Side-chain requirements for a nanobody against tRNA 2-thiouridine synthesizing protein B

The site on tRNA 2-thiouridine synthesizing protein B from Pseudoalteromonas xiamenensis poses a mixed chemical problem. A binder must cover the nonpolar face of a helix while accommodating acidic side chains at one end and the charged and aromatic groups of neighboring strands. All structures here were modelled, and every effect on binding reflects a computed assessment of the interface rather than an experiment.

Target sequence: MMNTLYIFTSAELKSHQLAMLTENDSVLLTQDASYCVSRFVDLKGDKYLLDSCAQARDVKAPAPFKMVTDEEFVALVLSHKTNITW

Starting nanobody (VHH): QVQLQESGGGLVQAGDSLRLSCAASGRTSSLSIMGWFRQAPGKEREFVAGINLRSGITHYADFVKGRFTISRDNVKNTVYLQMNSLKPEDTAVYYCAATEMRRIRGGSRFTTYWGQGTQVTVSS

Modelled complex:
């Protein structure tokens, strides 16, 4: 079971938020955080981009990001021990 | 292949309770998540409640406000939605959904199966 799902909603990223990521954590980019995919490419953890937010912003997901639907977002929430929205 | 069969819908009065059931059949051992969505006429389908079949962790939409409870019976491959204090606004078709999650390189792959829905109608 994965430990923490970090849900980012804005482009204002703090370095301690990025430094806390481990291989057992996941990142989901939503809203304006969709513009920040490049900041996460080389960080630890599984990386997801909410499809509706990416489409609205004309953002394309680079490897290693995976696109997720709203239903798959619910599945991510339920598959982690903890989730934190920033 | 997974098939989902909902039951328990019907016509009730405001304030009443109903219990919905969703039985999964087929290749159910790969399912990780089961839950409920609903769709009222002229509205988009919305999440109601979900449960992780292994951990038992649950999540509810904000509008539920403690009125609904999701539970599971892993022996029967069935999830239940206990709906209490029903309001006319809860009138909708309720759909069961089940999700496989598979870990692959750098993340997870998802497959979602849907039931055909069960009508819940709450009159004032």
């Amino acid at each position: 079971m994965m430990n923490t799902l970090y849900i980012f909603t804005s482009a204002e990223l703090k370095s301690h938020q990025l430094a806390m990521l481990t291989e057992n954590d996941s990142v989901l980019l939503t809203q304006d955080a969709s513009y920040c995919v490049s900041r996460f490419v080389d960080l630890k953890g599984d990386k997801y981009l909410l499809d509706s937010c990416a489409q609205a912003r004309d953002v394309k997901a680079p490897a290693p990001f995976k696109m997720v639907t709203d239903e798959e977002f619910v599945a991510l929430v339920l598959s982690h021990k903890t989730n934190i929205t920033w | 292949q997974v098939q989902l069969q909902e039951s328990g819908g019907g016509l009730v009065q405001a304030g009443d309770s109903l219990r919905l059931s969703c039985a999964a059949s087929g290749r159910t051992s790969s399912l990780s998540i089961m839950g409920w969505f609903r769709q009222a006429p002229g509205k988009e389908r919305e999440f109601v409640a979900g449960i992780n079949l292994r951990s038992g962790i649950t999540h509810y939409a904000d509008f539920v406000k403690g009125r609904f409870t999701i539970s599971r019976d892993n022996v029967k491959n069935t999830v239940y939605l206990q709906m209490n204090s029903l309001k006319p606004e809860d009138t909708a078709v309720y759909y069961c959904a089940a999700t496989e999650m598979r870990r692959i390189r750098g993340g997870s792959r998802f497959t979602t199966y849907w039931g055909q829905g069960t009508q819940v109608t709450v009159s004032s």

Residues are numbered sequentially along each chain, not by an antibody scheme. Each step mutated the incumbent, the best nanobody up to that point, and was compared with it.

Step 1 introduced S108->L in CDR3, where the serine's backbone hydrogen-bonded to target Y48. The mutation was predicted to be beneficial and entered the incumbent. Leucine kept the same bond, so the contacts did not explain the gain, although a nonpolar side chain may suit the surroundings of target Y48 and L76.

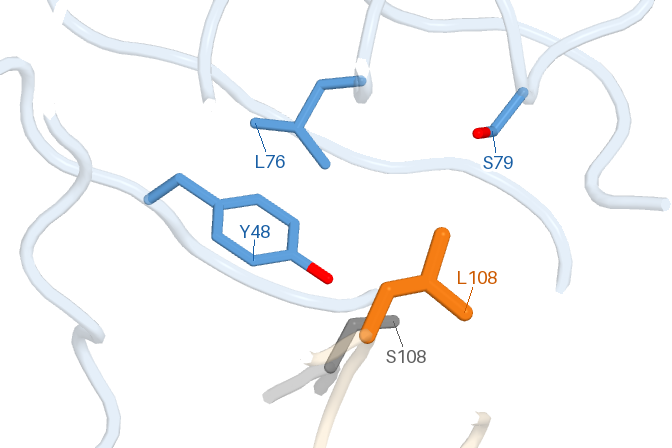
S108->L beside target Y48, L76 and S79, with the old side chain in gray, the new one in orange and target residues in blue. The close-ups each come from a single predicted structure, whose polar contacts are dashed; only those that persist from model to model count as bonds in the text.

Step 2 combined I51->H and I57->V in CDR2 with G107->V in CDR3. I51 had grazed target L78, I57 had rested on target M1, and G107 had lain just within reach of target D46, Y48 and K66. The variant ranked worse. It could not be placed reliably on the target, and this step could not separate the three effects.

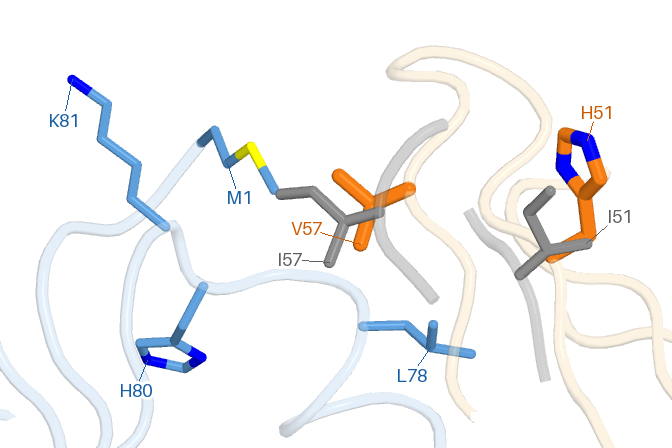
I57->V and I51->H with target M1, L78, H80 and K81.

Step 3 tested G107->V alone, at the glycine skirting target D46, Y48 and K66. A far weaker binder was expected. Again no dependable binding mode emerged, suggesting that a branched side chain crowded the target strands or strained the loop.

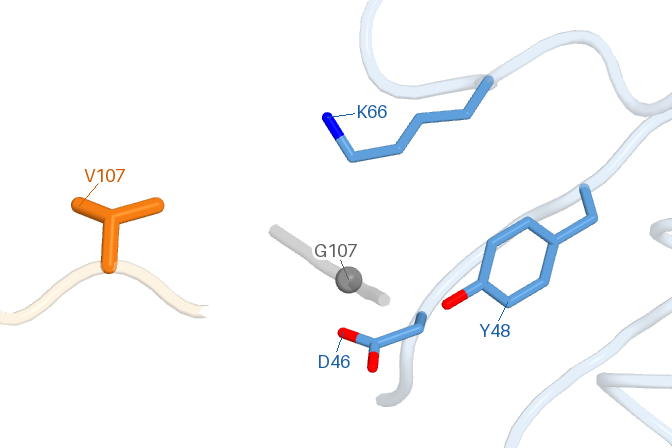
G107->V, overlaid on the incumbent's pose, with target D46, Y48 and K66.

Step 4 made I33->Y in CDR1, T58->V in CDR2 and R105->Q in CDR3. I33 had packed against target A75 and L78, T58 had brushed L78, and R105 had formed a backbone hydrogen bond to target K66. The combination was predicted to be strongly deleterious. The modelled placement was uncertain. Tyrosine may have been too bulky against the helix, but it was not tested alone.

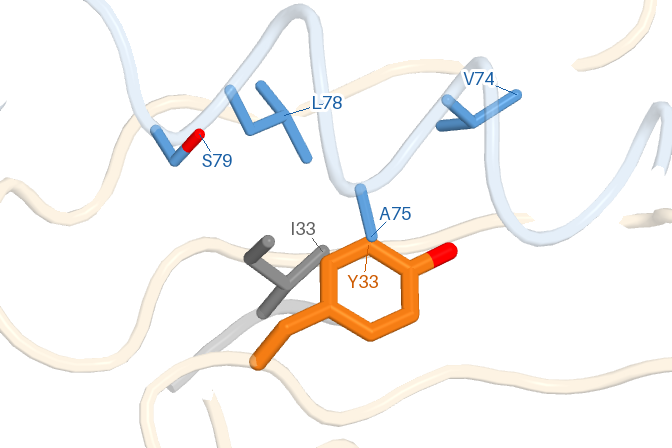
I33->Y with target V74, A75, L78 and S79.

Step 5 joined I33->A with the CDR3 mutations I104->Y and F110->Y. I33 had covered target A75 and L78, I104 had marginally touched target K66, and F110 had lain against target E72, A75 and L76. This design ranked far worse. It had no convincing pose. Shrinking one nonpolar contact and adding a hydroxyl to another could each have disturbed packing on the helix, though the effect of I104->Y was also unknown.

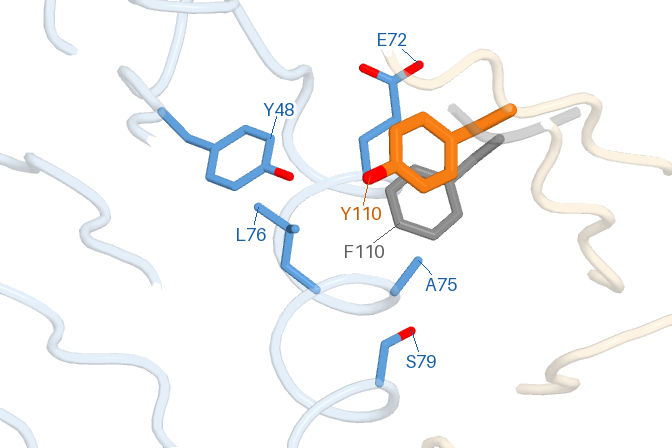
F110->Y, superimposed on the incumbent's pose, with target Y48, E72, A75, L76 and S79.

In step 6, L108->Y replaced the leucine whose backbone bonded to target Y48. The prediction was for weaker binding. The complex could not be modelled with confidence, perhaps because a rigid ring did not fit where leucine had.

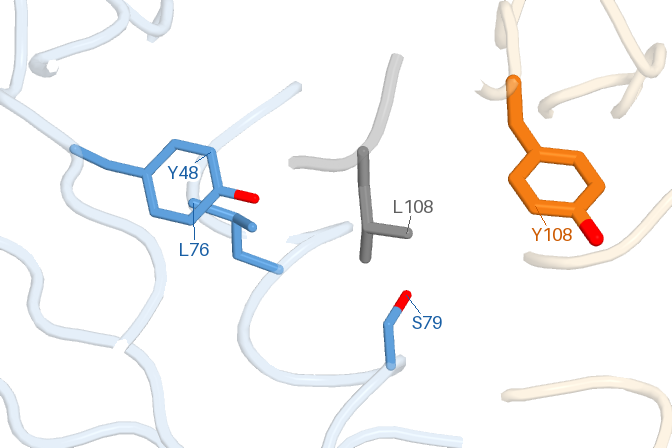
L108->Y, laid onto the incumbent's pose, with target Y48, L76 and S79.

Step 7 made I57->R at the CDR2 residue resting on target M1. It was predicted to be deleterious. The nanobody adopted a different pose, in which arginine had no persistent target contact. A charged group was presumably a poor substitute for nonpolar contact with methionine.

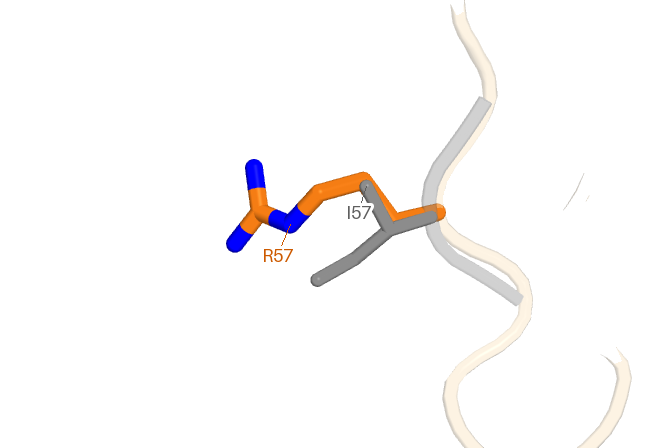
I57->R, with the old binder laid onto the new pose and no target residue near enough to draw.

Step 8 exchanged isomers through L108->I, at the residue backbone-bonded to target Y48. The variant ranked worse. Isoleucine lost that bond and only skimmed target Y48, K66 and L76, although binder M101 gained packing on target A75 and binder F110 on target V68. Branching next to the backbone may have shifted the loop, implying that hydrophobicity alone was insufficient here.

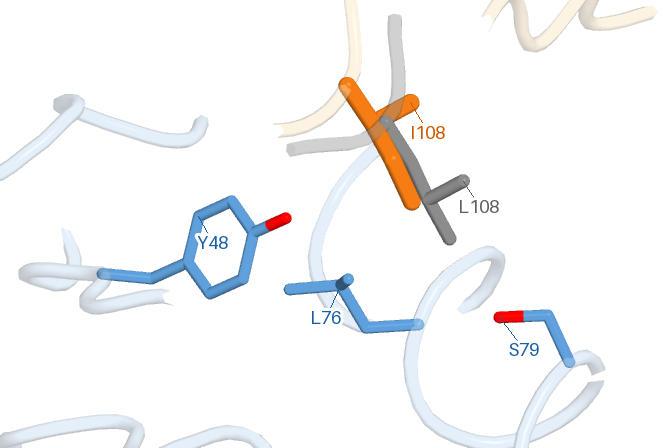
L108->I with target Y48, L76 and S79.

Step 9 introduced G107->F where glycine had lightly touched target D46, Y48 and K66. The result was expected to be a much weaker binder. As with valine, no reliable pose was found, consistent with limited room at this position.

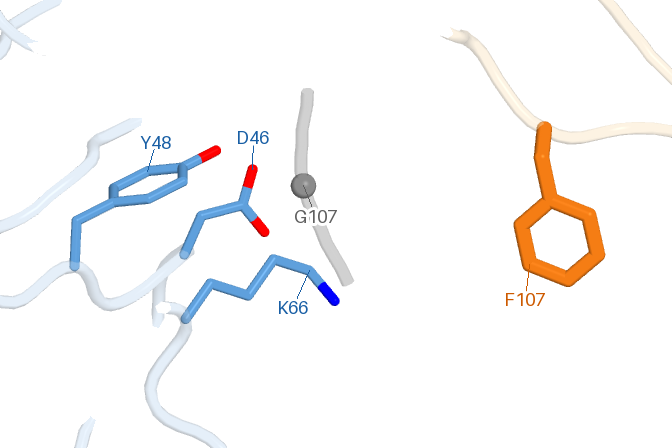
G107->F, placed on the incumbent's pose, with target D46, Y48 and K66.

Step 10 applied G50->L to a CDR2 glycine at the fringe of target L78. The design ranked below the incumbent. Leucine packed against target V74 and A75, but in an altered pose, so the added bulk probably displaced the nanobody instead of filling a cavity.

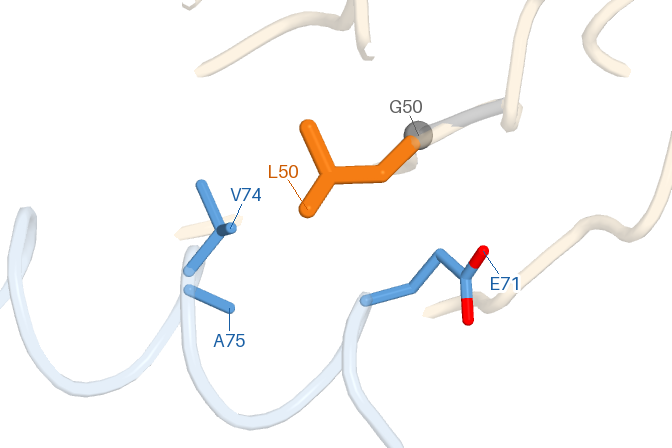
G50->L with target E71, V74 and A75, the old binder overlaid on the new pose.

Step 11 combined S32->D in CDR1 with E100->R and G107->A in CDR3. Neither S32 nor E100 had held a steady target contact, while G107 had bordered target D46, Y48 and K66. The set was predicted to be strongly beneficial, and all three mutations were carried forward. D32 and R100 still made no lasting contact, and A107 only grazed target K66. Elsewhere, binder M101 gained packing on target A75 and binder T112 on target E71, while the bond from binder L108 to target Y48 was lost. These shifts did not clearly account for so large a gain. A methyl group may have steadied the loop without crowding it, or the new charges may have acted indirectly, but no mutation could be credited individually.

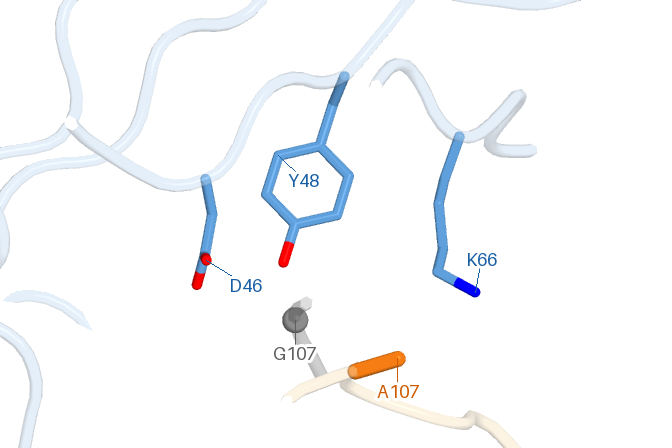
G107->A with target D46, Y48 and K66.

Step 12 made M101->V in CDR3, where methionine had lain on target A75 and S79. The variant was expected to be a stronger binder and became the incumbent. Valine itself scarcely reached target S79, and binder T112 lost its contact with target E71. However, binder S55 now packed on target M1 and binder A107 on target Y48 and K66, suggesting that the shorter side chain let the loops settle closer.

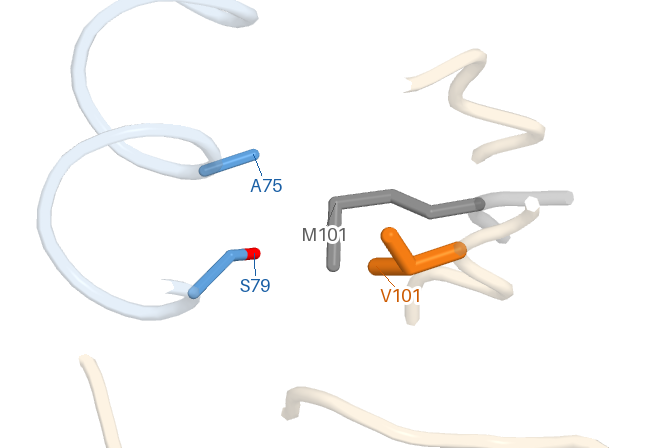
M101->V with target A75 and S79.

Step 13 brought together I57->Y, T58->I and F110->N. I57 had contacted target M1 and K81, T58 had grazed target L78, and F110 had covered target E72, A75 and L76. The predicted effect was severely deleterious. No trustworthy pose remained. Trading an aromatic ring for a small amide was a plausible cause, although the CDR2 mutations may have contributed.

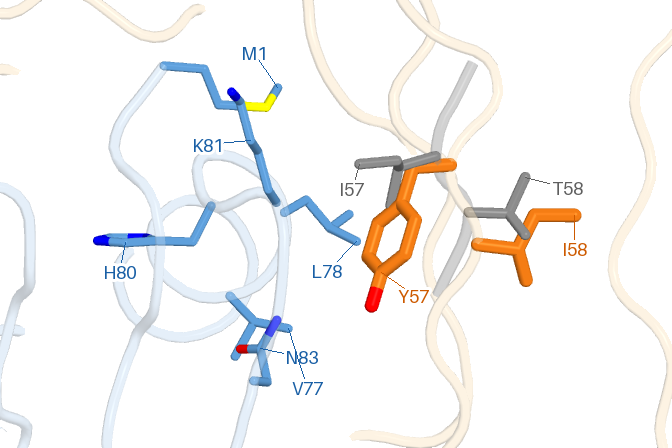
I57->Y and T58->I with target M1, V77, L78, H80, K81 and N83.

In step 14, L108->P replaced the leucine, whose backbone bond to target Y48 was present again in the incumbent. The design ranked far worse. Proline packed on target Y48 and K66 but lacked that bond, while binder A107 lost its packing on Y48 and binder R109 on K66. Having no amide hydrogen and a constrained backbone, proline probably disrupted the loop's fit against the strand.

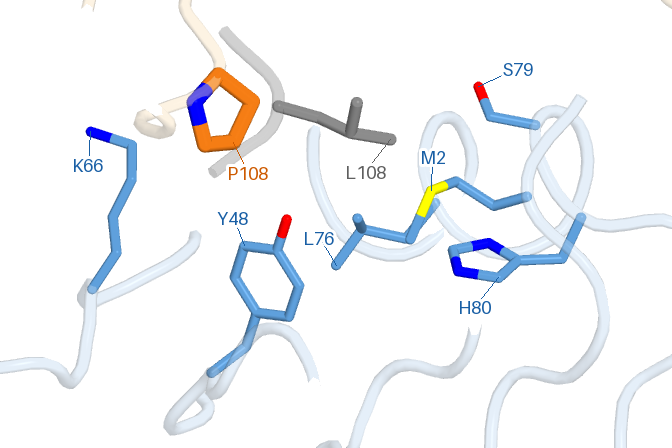
L108->P with target M2, Y48, K66, L76, S79 and H80.

Step 15 introduced N52->S in CDR2, where asparagine hydrogen-bonded to the backbone of target L78. Binding was predicted to weaken. Serine made only glancing contact with target M1 and L78 and was apparently too short to preserve the bond.

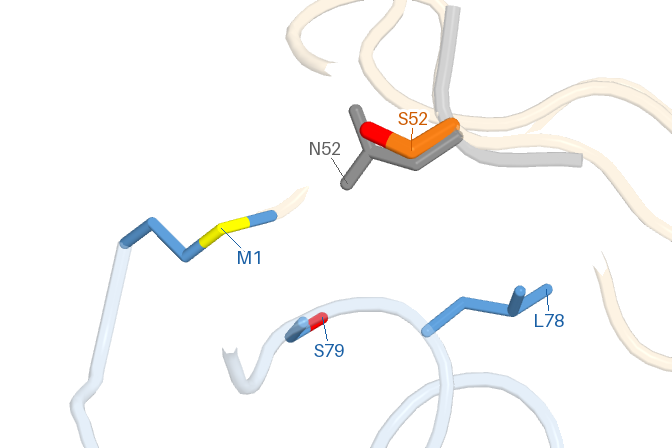
N52->S with target M1, L78 and S79.

Step 16 combined S55->A, T58->V and L108->E. S55 had rested on target M1, T58 had brushed target L78, and L108 had been backbone-bonded to target Y48. The variant ranked worse. All these contacts persisted, and glutamate added packing on target L76 and a hydrogen bond to target S79, so the contacts did not explain the decline. Partial burial of a charge may have been costly, but that mutation was not isolated.

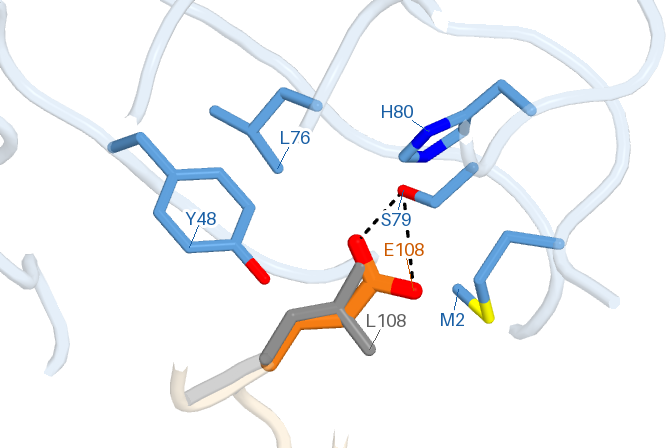
L108->E with target M2, Y48, L76, S79 and H80.

Step 17 made V101->S, at a valine only just touching target S79. A weaker binder was expected. Serine kept no steady contact, and the salt bridge from binder R45 to target E71 disappeared. Taken with methionine, this suggested that a compact nonpolar residue best supported the loop here.

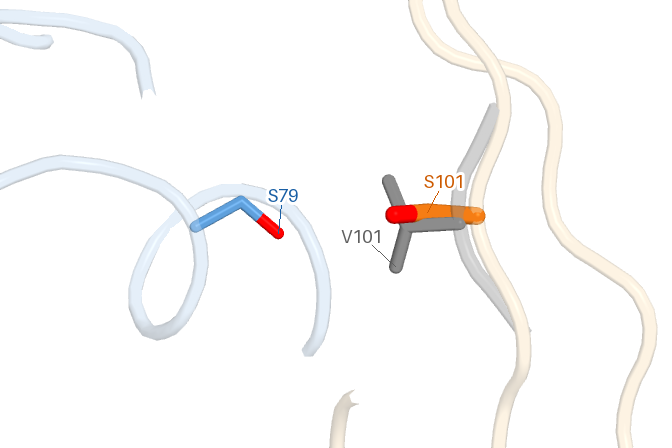
V101->S with target S79.

The best design was therefore that of step 12, carrying S32->D, E100->R, M101->V, G107->A and S108->L. It ranked far better than the starting nanobody, and its interface was predicted with confidence.

Final sequence: QVQLQESGGGLVQAGDSLRLSCAASGRTSSLDIMGWFRQAPGKEREFVAGINLRSGITHYADFVKGRFTISRDNVKNTVYLQMNSLKPEDTAVYYCAATRVRRIRGALRFTTYWGQGTQVTVSS

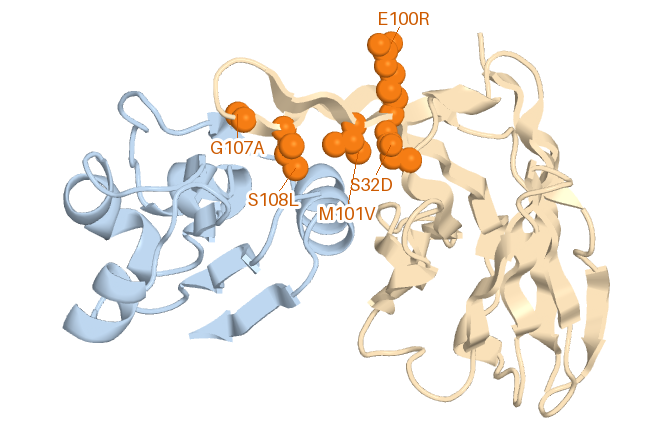
The final complex, with the target in pale blue, the binder in pale orange and side chains differing from the start as orange spheres.

Overall, the predictions favored nonpolar coverage of the target helix, with binder I33 on A75 and L78 and binder F110 on E72, A75 and L76, although neither was mutated alone. Binder F47 and H59 extended this coverage to target V74, V77 and L78. Binder F37, W114 and R45 met target E71, and binder R103 paired with target D46, but these positions were never varied. In CDR2, the predictions favored asparagine at 52 to reach the target backbone, isoleucine at 57 against target M1, and glycine at 50. In CDR3, they favored a compact nonpolar residue at 101, a very small one at 107, and leucine at 108 with its backbone free to bond to target Y48. D32 and R100 were supported only together with A107. The predictions argued against leucine at 50, serine at 52 or 101, arginine at 57, valine or phenylalanine at 107, and tyrosine, isoleucine or especially proline at 108.